# Substitutions in a nanobody against an EthD domain-containing protein

The target was an EthD domain-containing protein from Rhodococcus.

Target sequence: MVKVVALINARADISKKEFSDHWRNVHHDLVWELPGLLRYVQNHALEHTRDWPFDGMAELWFESNKAVSLAFSSPESEPMRADEKNFIGSMNWFLVEEVERRRPNPPFPATRGPR

Starting nanobody (VHH), numbered sequentially along the chain: EVQVVESGGGLVQPGGSLRLSCAASGFSPTYRLGVMAWYRQAPGNQHERVAIIARSGVAVYRDSVKGRFTISRDNAKNTGYLQMNSLKSEDTAVYYCATYEMDRIRPDEQKVYWGQGTQVTVSS

Co-folded model of the target and the binder:
Amino acid sequence: MVKVVALINARADISKKEFSDHWRNVHHDLVWELPGLLRYVQNHALEHTRDWPFDGMAELWFESNKAVSLAFSSPESEPMRADEKNFIGSMNWFLVEEVERRRPNPPFPATRGPR
Amino acid sequence: EVQVVESGGGLVQPGGSLRLSCAASGFSPTYRLGVMAWYRQAPGNQHERVAIIARSGVAVYRDSVKGRFTISRDNAKNTGYLQMNSLKSEDTAVYYCATYEMDRIRPDEQKVYWGQGTQVTVSS
């Protein structure tokens, strides 16, 4: 399993609200038309006093590197790429492998009740 | 079984217009029609995509038909259309509809269904 991570910034001629609204409400339907897409998560940058380097980050899961290549070269991807021009000013992407880290389970206290 | 049927082809003079229709039926309850596309093939040539449209209505066109052709769809009827205006002799071809079935349960198993084709002839 591989993940596409795409770091995106809004077009300079639209507001951050316009960028977020289009991505959330319009573009996501086009992304789901990609063949082989297993999972899709949008990460919208929160309002903050710091200047964030990106306006959002998209995560797309596929079975393999070959599945990514087939998806993004497919006819189904063309309306999605056309719509990117409506709200994305820049995009940088790369493929990643997830390595999940978990806390070790602490001993459960035998005397601790639900209260 | 999914069926795709094109109609609306014919013989027209240069500068004329035709409207092609693509009716899709026979989908299982767990599937829905995804993107729709029109392809064409002239004798002795490779097939080429003319236009593609997503369920949302976002469309992409081959450069040679931009401004002359309009793809549209009616999602309630599972039907797509290609309005062809200002037709030229180089538009002469068999036109095929391709439909992309969207599996809501198994999204990695999208399928493509083709119609039989409809002839478009532009001749004076």

Every structure and binding outcome here was computed rather than measured.

## R55L

The binder carrying R55L was predicted to bind far more weakly than the starting design, which served as the baseline. In CDR2, Arg55 had made a backbone hydrogen bond with target Glu33. With leucine there, no reliable complex emerged, perhaps because a hydrophobic side chain suited this acidic neighbor less well than a positive one.

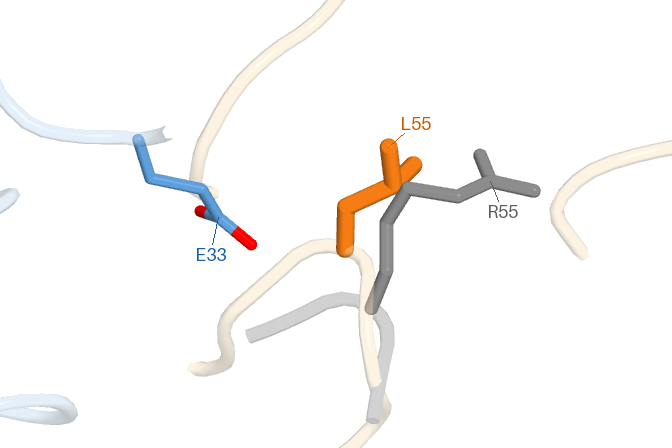
R55L beside target Glu33, with the old side chain in gray, the new one in orange and the target in blue. Dashes in these pictures mark polar contacts in a single prediction; a bond that most other predictions lack is treated as absent in the text.

## I52M

Introducing I52M sharply lowered the predicted affinity. Ile52 of CDR2 had rested against Pro75 and Pro79 in a target helix, whereas the methionine candidate could not be placed with confidence. Both side chains are nonpolar, so the compact, branched shape of isoleucine probably mattered.

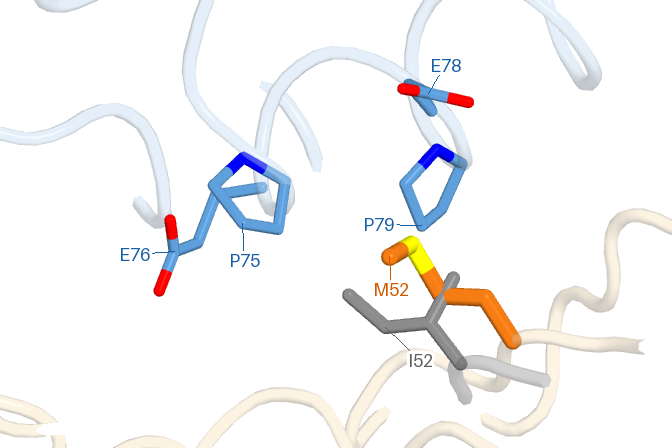
I52M with target Pro75, Glu76, Glu78 and Pro79.

## V60L

The V60L substitution badly hurt modelled binding. Val60 in CDR2 had lain against target Glu78, and its replacement left the binding mode uncertain. Leucine is only one carbon larger but branches farther from the backbone, which may have made it an awkward fit.

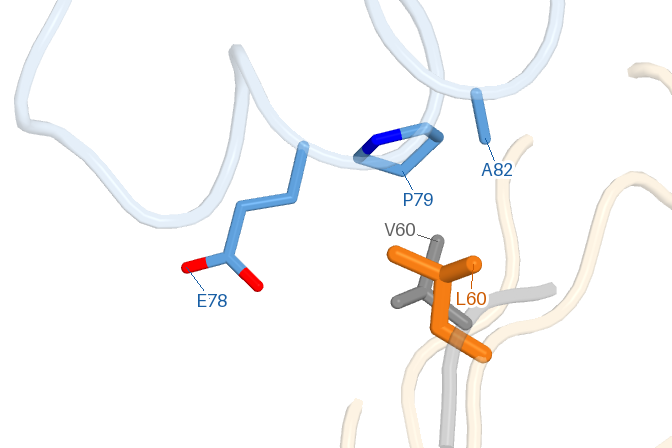
V60L with target Glu78, Pro79 and Ala82.

## I52Y/A54N

The computed affinity of I52Y/A54N came out far behind the baseline. Both original CDR2 residues had touched target Pro79, and Ile52 also reached Pro75. Larger, more polar side chains plausibly disturbed that packing, but this candidate gave no dependable structure and could not separate their effects.

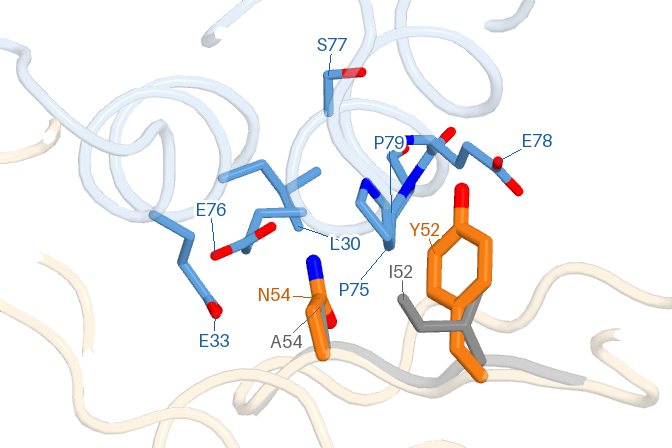
I52Y/A54N laid onto the earlier design's pose, with target Leu30, Glu33 and Pro75 through Pro79.

## I52Y

Candidate I52Y had a much lower predicted affinity than the baseline. The packing of binder Ile52 against target Pro75 and Pro79 gave way to an unresolved interface, possibly because the aromatic ring was too bulky. Tyrosine alone was therefore enough to cause a large loss, while the effect of A54N remained unknown.

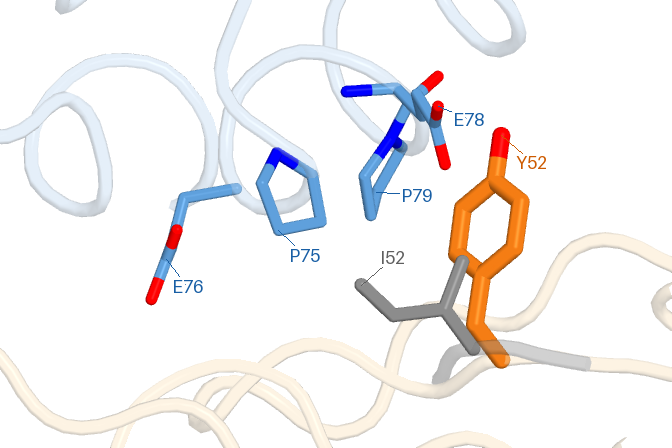
I52Y with target Pro75, Glu76, Glu78 and Pro79.

## V35N

In this binder, V35N greatly reduced expected binding. Val35 of CDR1 had sat against target Glu33 and Glu76 and made a backbone hydrogen bond to Glu33. Asparagine yielded no convincing complex. A polar residue can look attractive beside glutamates, but their carbon stems also offer a packing surface, which valine may have fitted better.

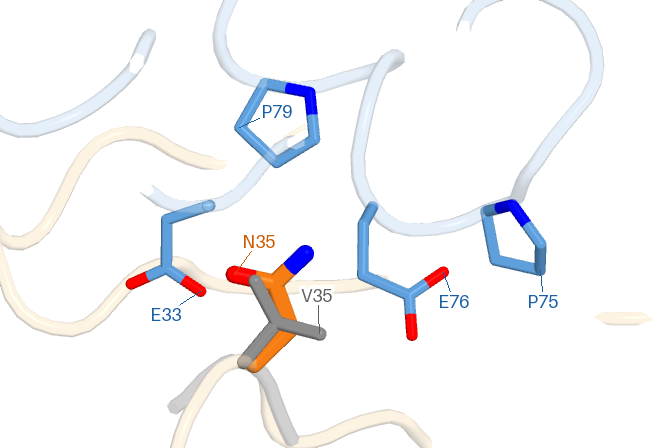
V35N with target Glu33, Pro75, Glu76 and Pro79.

## V58N

With V58N, the binder roughly matched the baseline in predicted binding. Val58 in CDR2 had contacted target Leu30 and Pro79. Asparagine kept only the Leu30 contact, and binder Val60 lost its packing against target Glu78. The contacts did not explain why these losses cost so little. The substitution was not carried forward.

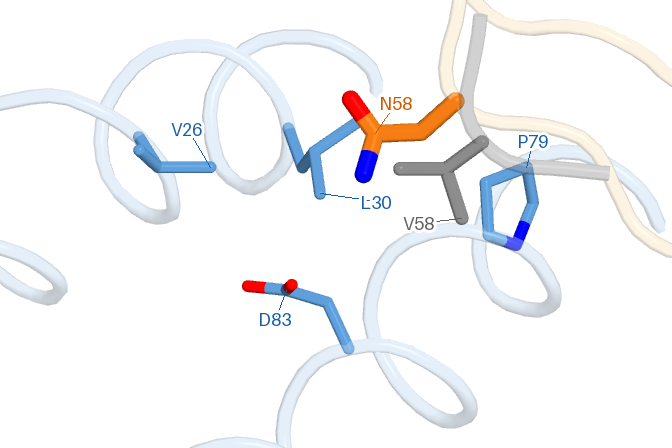
V58N with target Val26, Leu30, Pro79 and Asp83.

## I52H/D108N

Introducing I52H/D108N lowered the computed affinity steeply. Histidine replaced the isoleucine that lay on target Pro75 and Pro79, while asparagine removed a negative CDR3 charge near target Glu63. No trustworthy arrangement was found. The earlier results at binder position 52 made histidine the likelier cause, although neither substitution was tried alone.

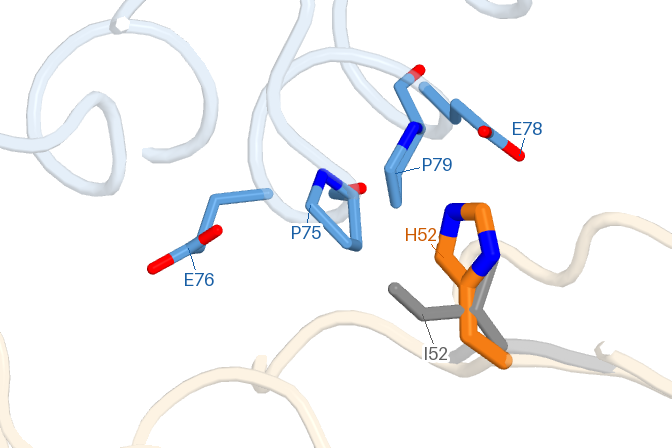
I52H laid onto the earlier design's pose, with target Pro75, Glu76, Glu78 and Pro79.

## V35H

The V35H substitution was very damaging to predicted binding. Where binder Val35 had nestled against target Glu33 and Glu76, histidine left the nanobody without a well-defined placement. Together with V35N, this suggested that the site had little tolerance for larger or more polar side chains.

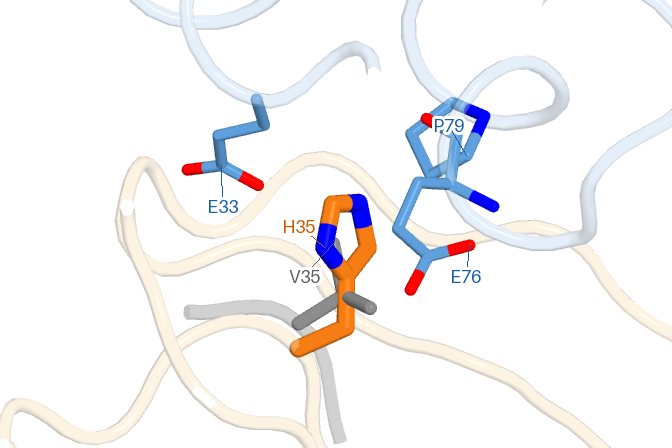
V35H with target Glu33, Glu76 and Pro79.

## D108G

The modelled affinity of D108G came out far ahead of the baseline. Asp108 in CDR3 had held its negative charge close to target Glu63, whereas glycine only grazed target Gly36. Elsewhere, binder Arg104 gained packing against target Trp32, and binder Val35 lost its packing against Glu33.

Relief of charge repulsion was a plausible reason, and the flexibility of glycine may also have helped the loop settle. D108N had removed the same charge, but any benefit could have been masked by I52H. The D108G candidate became the baseline.

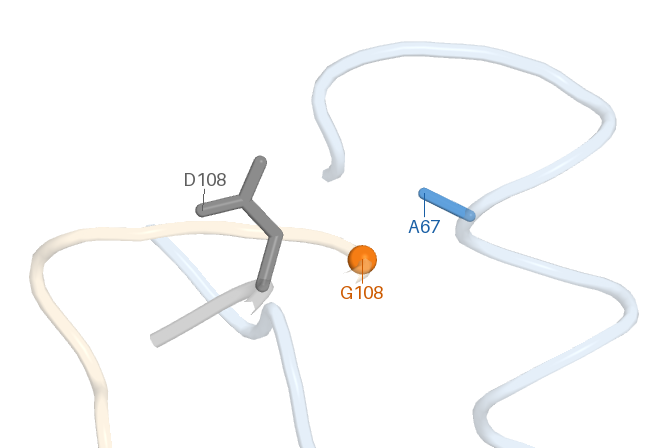
D108G near target Ala67, with the old binder laid onto the new pose.

## V35L/R104L

Candidate V35L/R104L had a far lower expected affinity than the new baseline. Binder Val35 had provided a backbone hydrogen bond to target Glu33 and packing against Glu76, while Arg104 of CDR3 had leaned on target Trp32. With both leucines present, the complex was too uncertain to interpret, and this result alone could not apportion the loss.

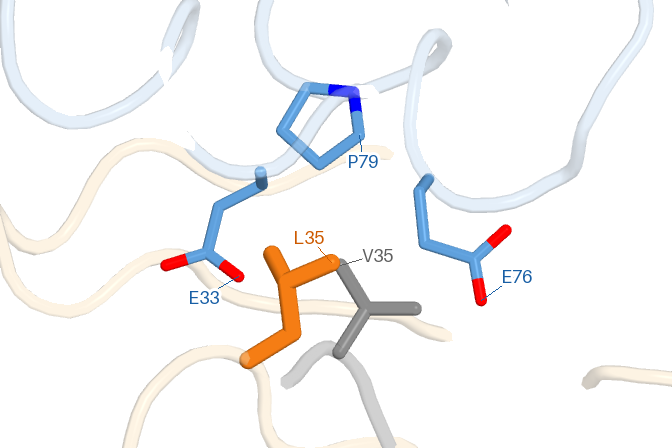
V35L with target Glu33, Glu76 and Pro79.

## R104L

On its own, R104L left predicted binding about the same, and it was not kept. Leucine gave up the contact with target Trp32 and found no lasting replacement. Binder Gln110 gained packing against target Glu76, while binder Val35 lost its backbone hydrogen bond to Glu33. Arg104 thus seemed dispensable, pointing to V35L as the main liability in the preceding pair.

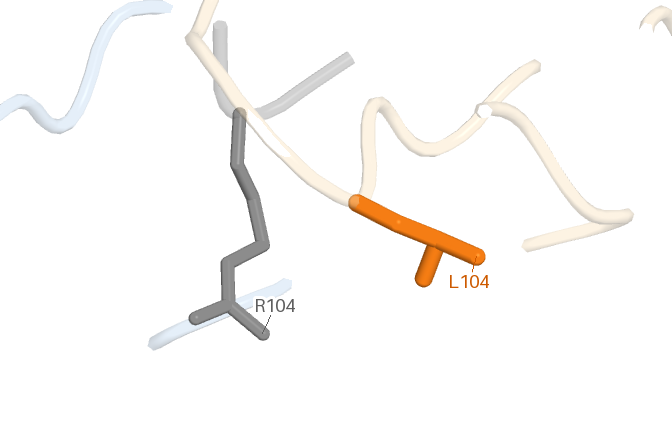
R104L with the old binder laid onto the new pose and no target residue close enough to draw.

## V35L/G108D

The binder carrying V35L/G108D fell far short of the baseline in computed binding. Leucine again replaced the valine beside target Glu33 and Glu76, and aspartate restored a negative charge where glycine had brushed target Gly36. No credible binding mode remained. Earlier candidates gave reason to suspect both substitutions, but their shares could not be told apart.

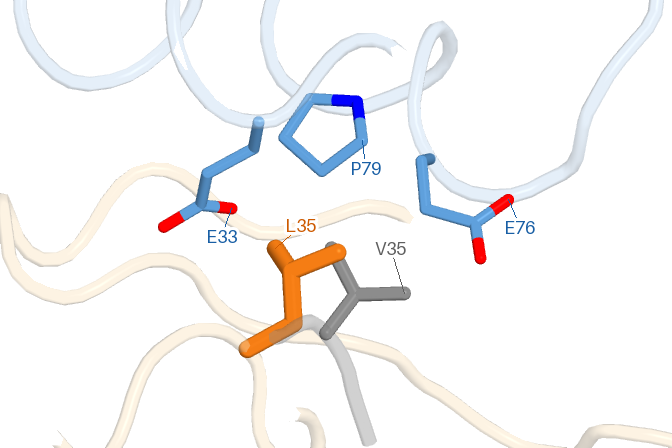
V35L alongside target Glu33, Glu76 and Pro79.

## L33I/D103S

Introducing L33I/D103S raised the predicted affinity. Binder position 33 in CDR1 had no persistent target contact as either leucine or isoleucine. In CDR3, Asp103 had only skimmed target Gly36, and serine made no stable contact.

The larger differences lay elsewhere. The backbone of binder Gly108 now formed hydrogen bonds with the backbones of Gly36 and Leu37 in a target loop. Binder Val35 regained packing against target Glu33 but lost its hydrogen bond there, while binder Arg104 and Pro107 lost their packing against target Trp32 and Gly36, respectively. The benefit was probably indirect, through a reseating of CDR3, and neither substitution could be credited alone. Both joined D108G in the baseline.

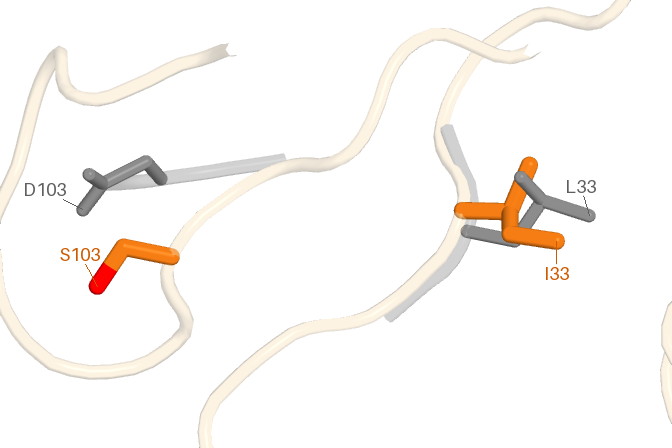
L33I/D103S with the old binder laid onto the new pose and no target residue near enough to draw.

## S56P

The S56P substitution hurt modelled binding and was set aside. Ser56 in CDR2 had lightly touched target Leu30, whereas proline had no consistent partner. Binder Arg55 lost its backbone hydrogen bond to target Glu33, and binder Val58 lost its packing against Pro79.

A new salt bridge from binder Arg32 to target Glu33 and a hydrogen bond from binder Gln110 to Glu76 did not compensate. Proline restricts the backbone and may have distorted CDR2.

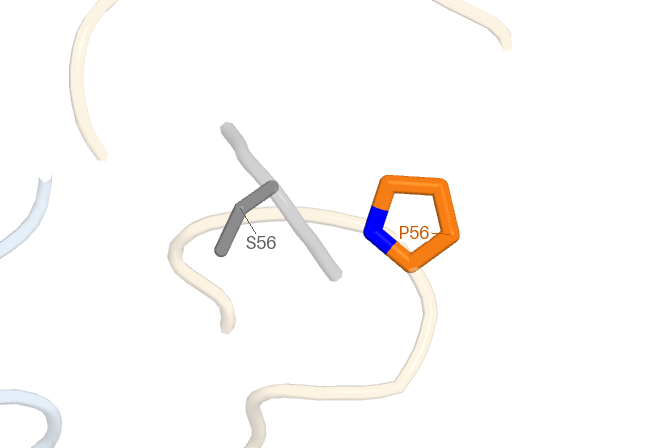
S56P with the old binder laid onto the new pose and no target residue within drawing range.

## Q110R

The predicted affinity of Q110R came out ahead of the baseline. Gln110 in CDR3 had rested on target Pro35 and made hydrogen bonds to the backbones of target Glu33 and Leu34. Arginine kept the Pro35 contact and exchanged those bonds for a salt bridge with target Glu76, while binder Met102 lost its packing against Glu33. Its long stem and positive tip apparently suited a site with a proline beside an acidic residue. The substitution was kept.

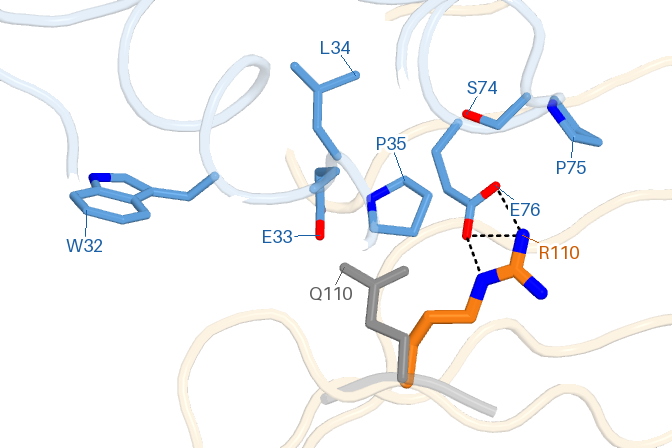
Q110R with target Trp32 through Pro35, Ser74, Pro75 and Glu76.

## L33I/D103S/D108G/Q110R

The best design overall carried L33I/D103S/D108G/Q110R. It was predicted to bind far better than the starting nanobody, and its interface was modelled with confidence.

Final sequence: EVQVVESGGGLVQPGGSLRLSCAASGFSPTYRIGVMAWYRQAPGNQHERVAIIARSGVAVYRDSVKGRFTISRDNAKNTGYLQMNSLKSEDTAVYYCATYEMSRIRPGERKVYWGQGTQVTVSS

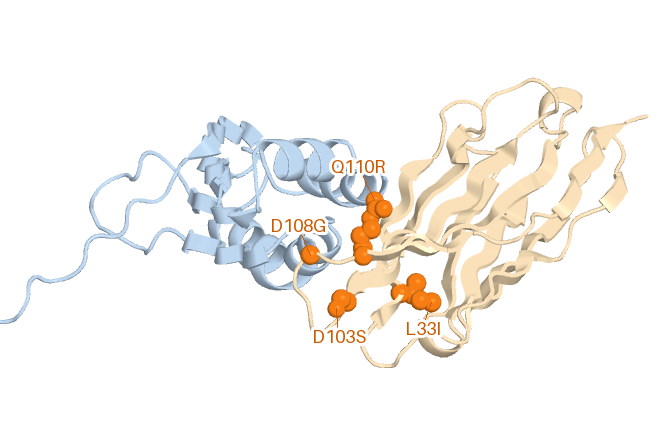
The whole final complex, with the target in pale blue, the binder in pale orange and side chains that differ from the start as orange spheres.

## What the predictions favored

Along the target helix bearing Pro75, Glu76, Glu78 and Pro79, the predictions favored compact nonpolar side chains, particularly the binder's Val35, Ile52 and Val60. Binder Ala54, Val58 and Tyr100 extended this packing, and framework Arg49 contacted target Pro75 and formed a salt bridge with Glu78. Binder position 58 was forgiving enough to accept asparagine.

In CDR3, the predictions favored glycine at position 108, whose backbone paired with target Gly36 and Leu37 once L33I/D103S was present, next to binder Pro107 resting on target Leu38. At position 110 they preferred arginine, which could lie against target Pro35 while reaching Glu76.

They argued against a negative charge at binder position 108, proline at 56, and larger or more polar residues at 35 and 52. Even methionine at 52 and leucine at 60, both conservative choices, were heavily penalized. Arginine also fared far better than leucine at binder position 55, although it was not among the main contacts of the final complex. Overall, the modelled target preferred closely fitted aliphatic packing on its helical prolines, backbone pairing along its loop, and positive partners for its glutamates.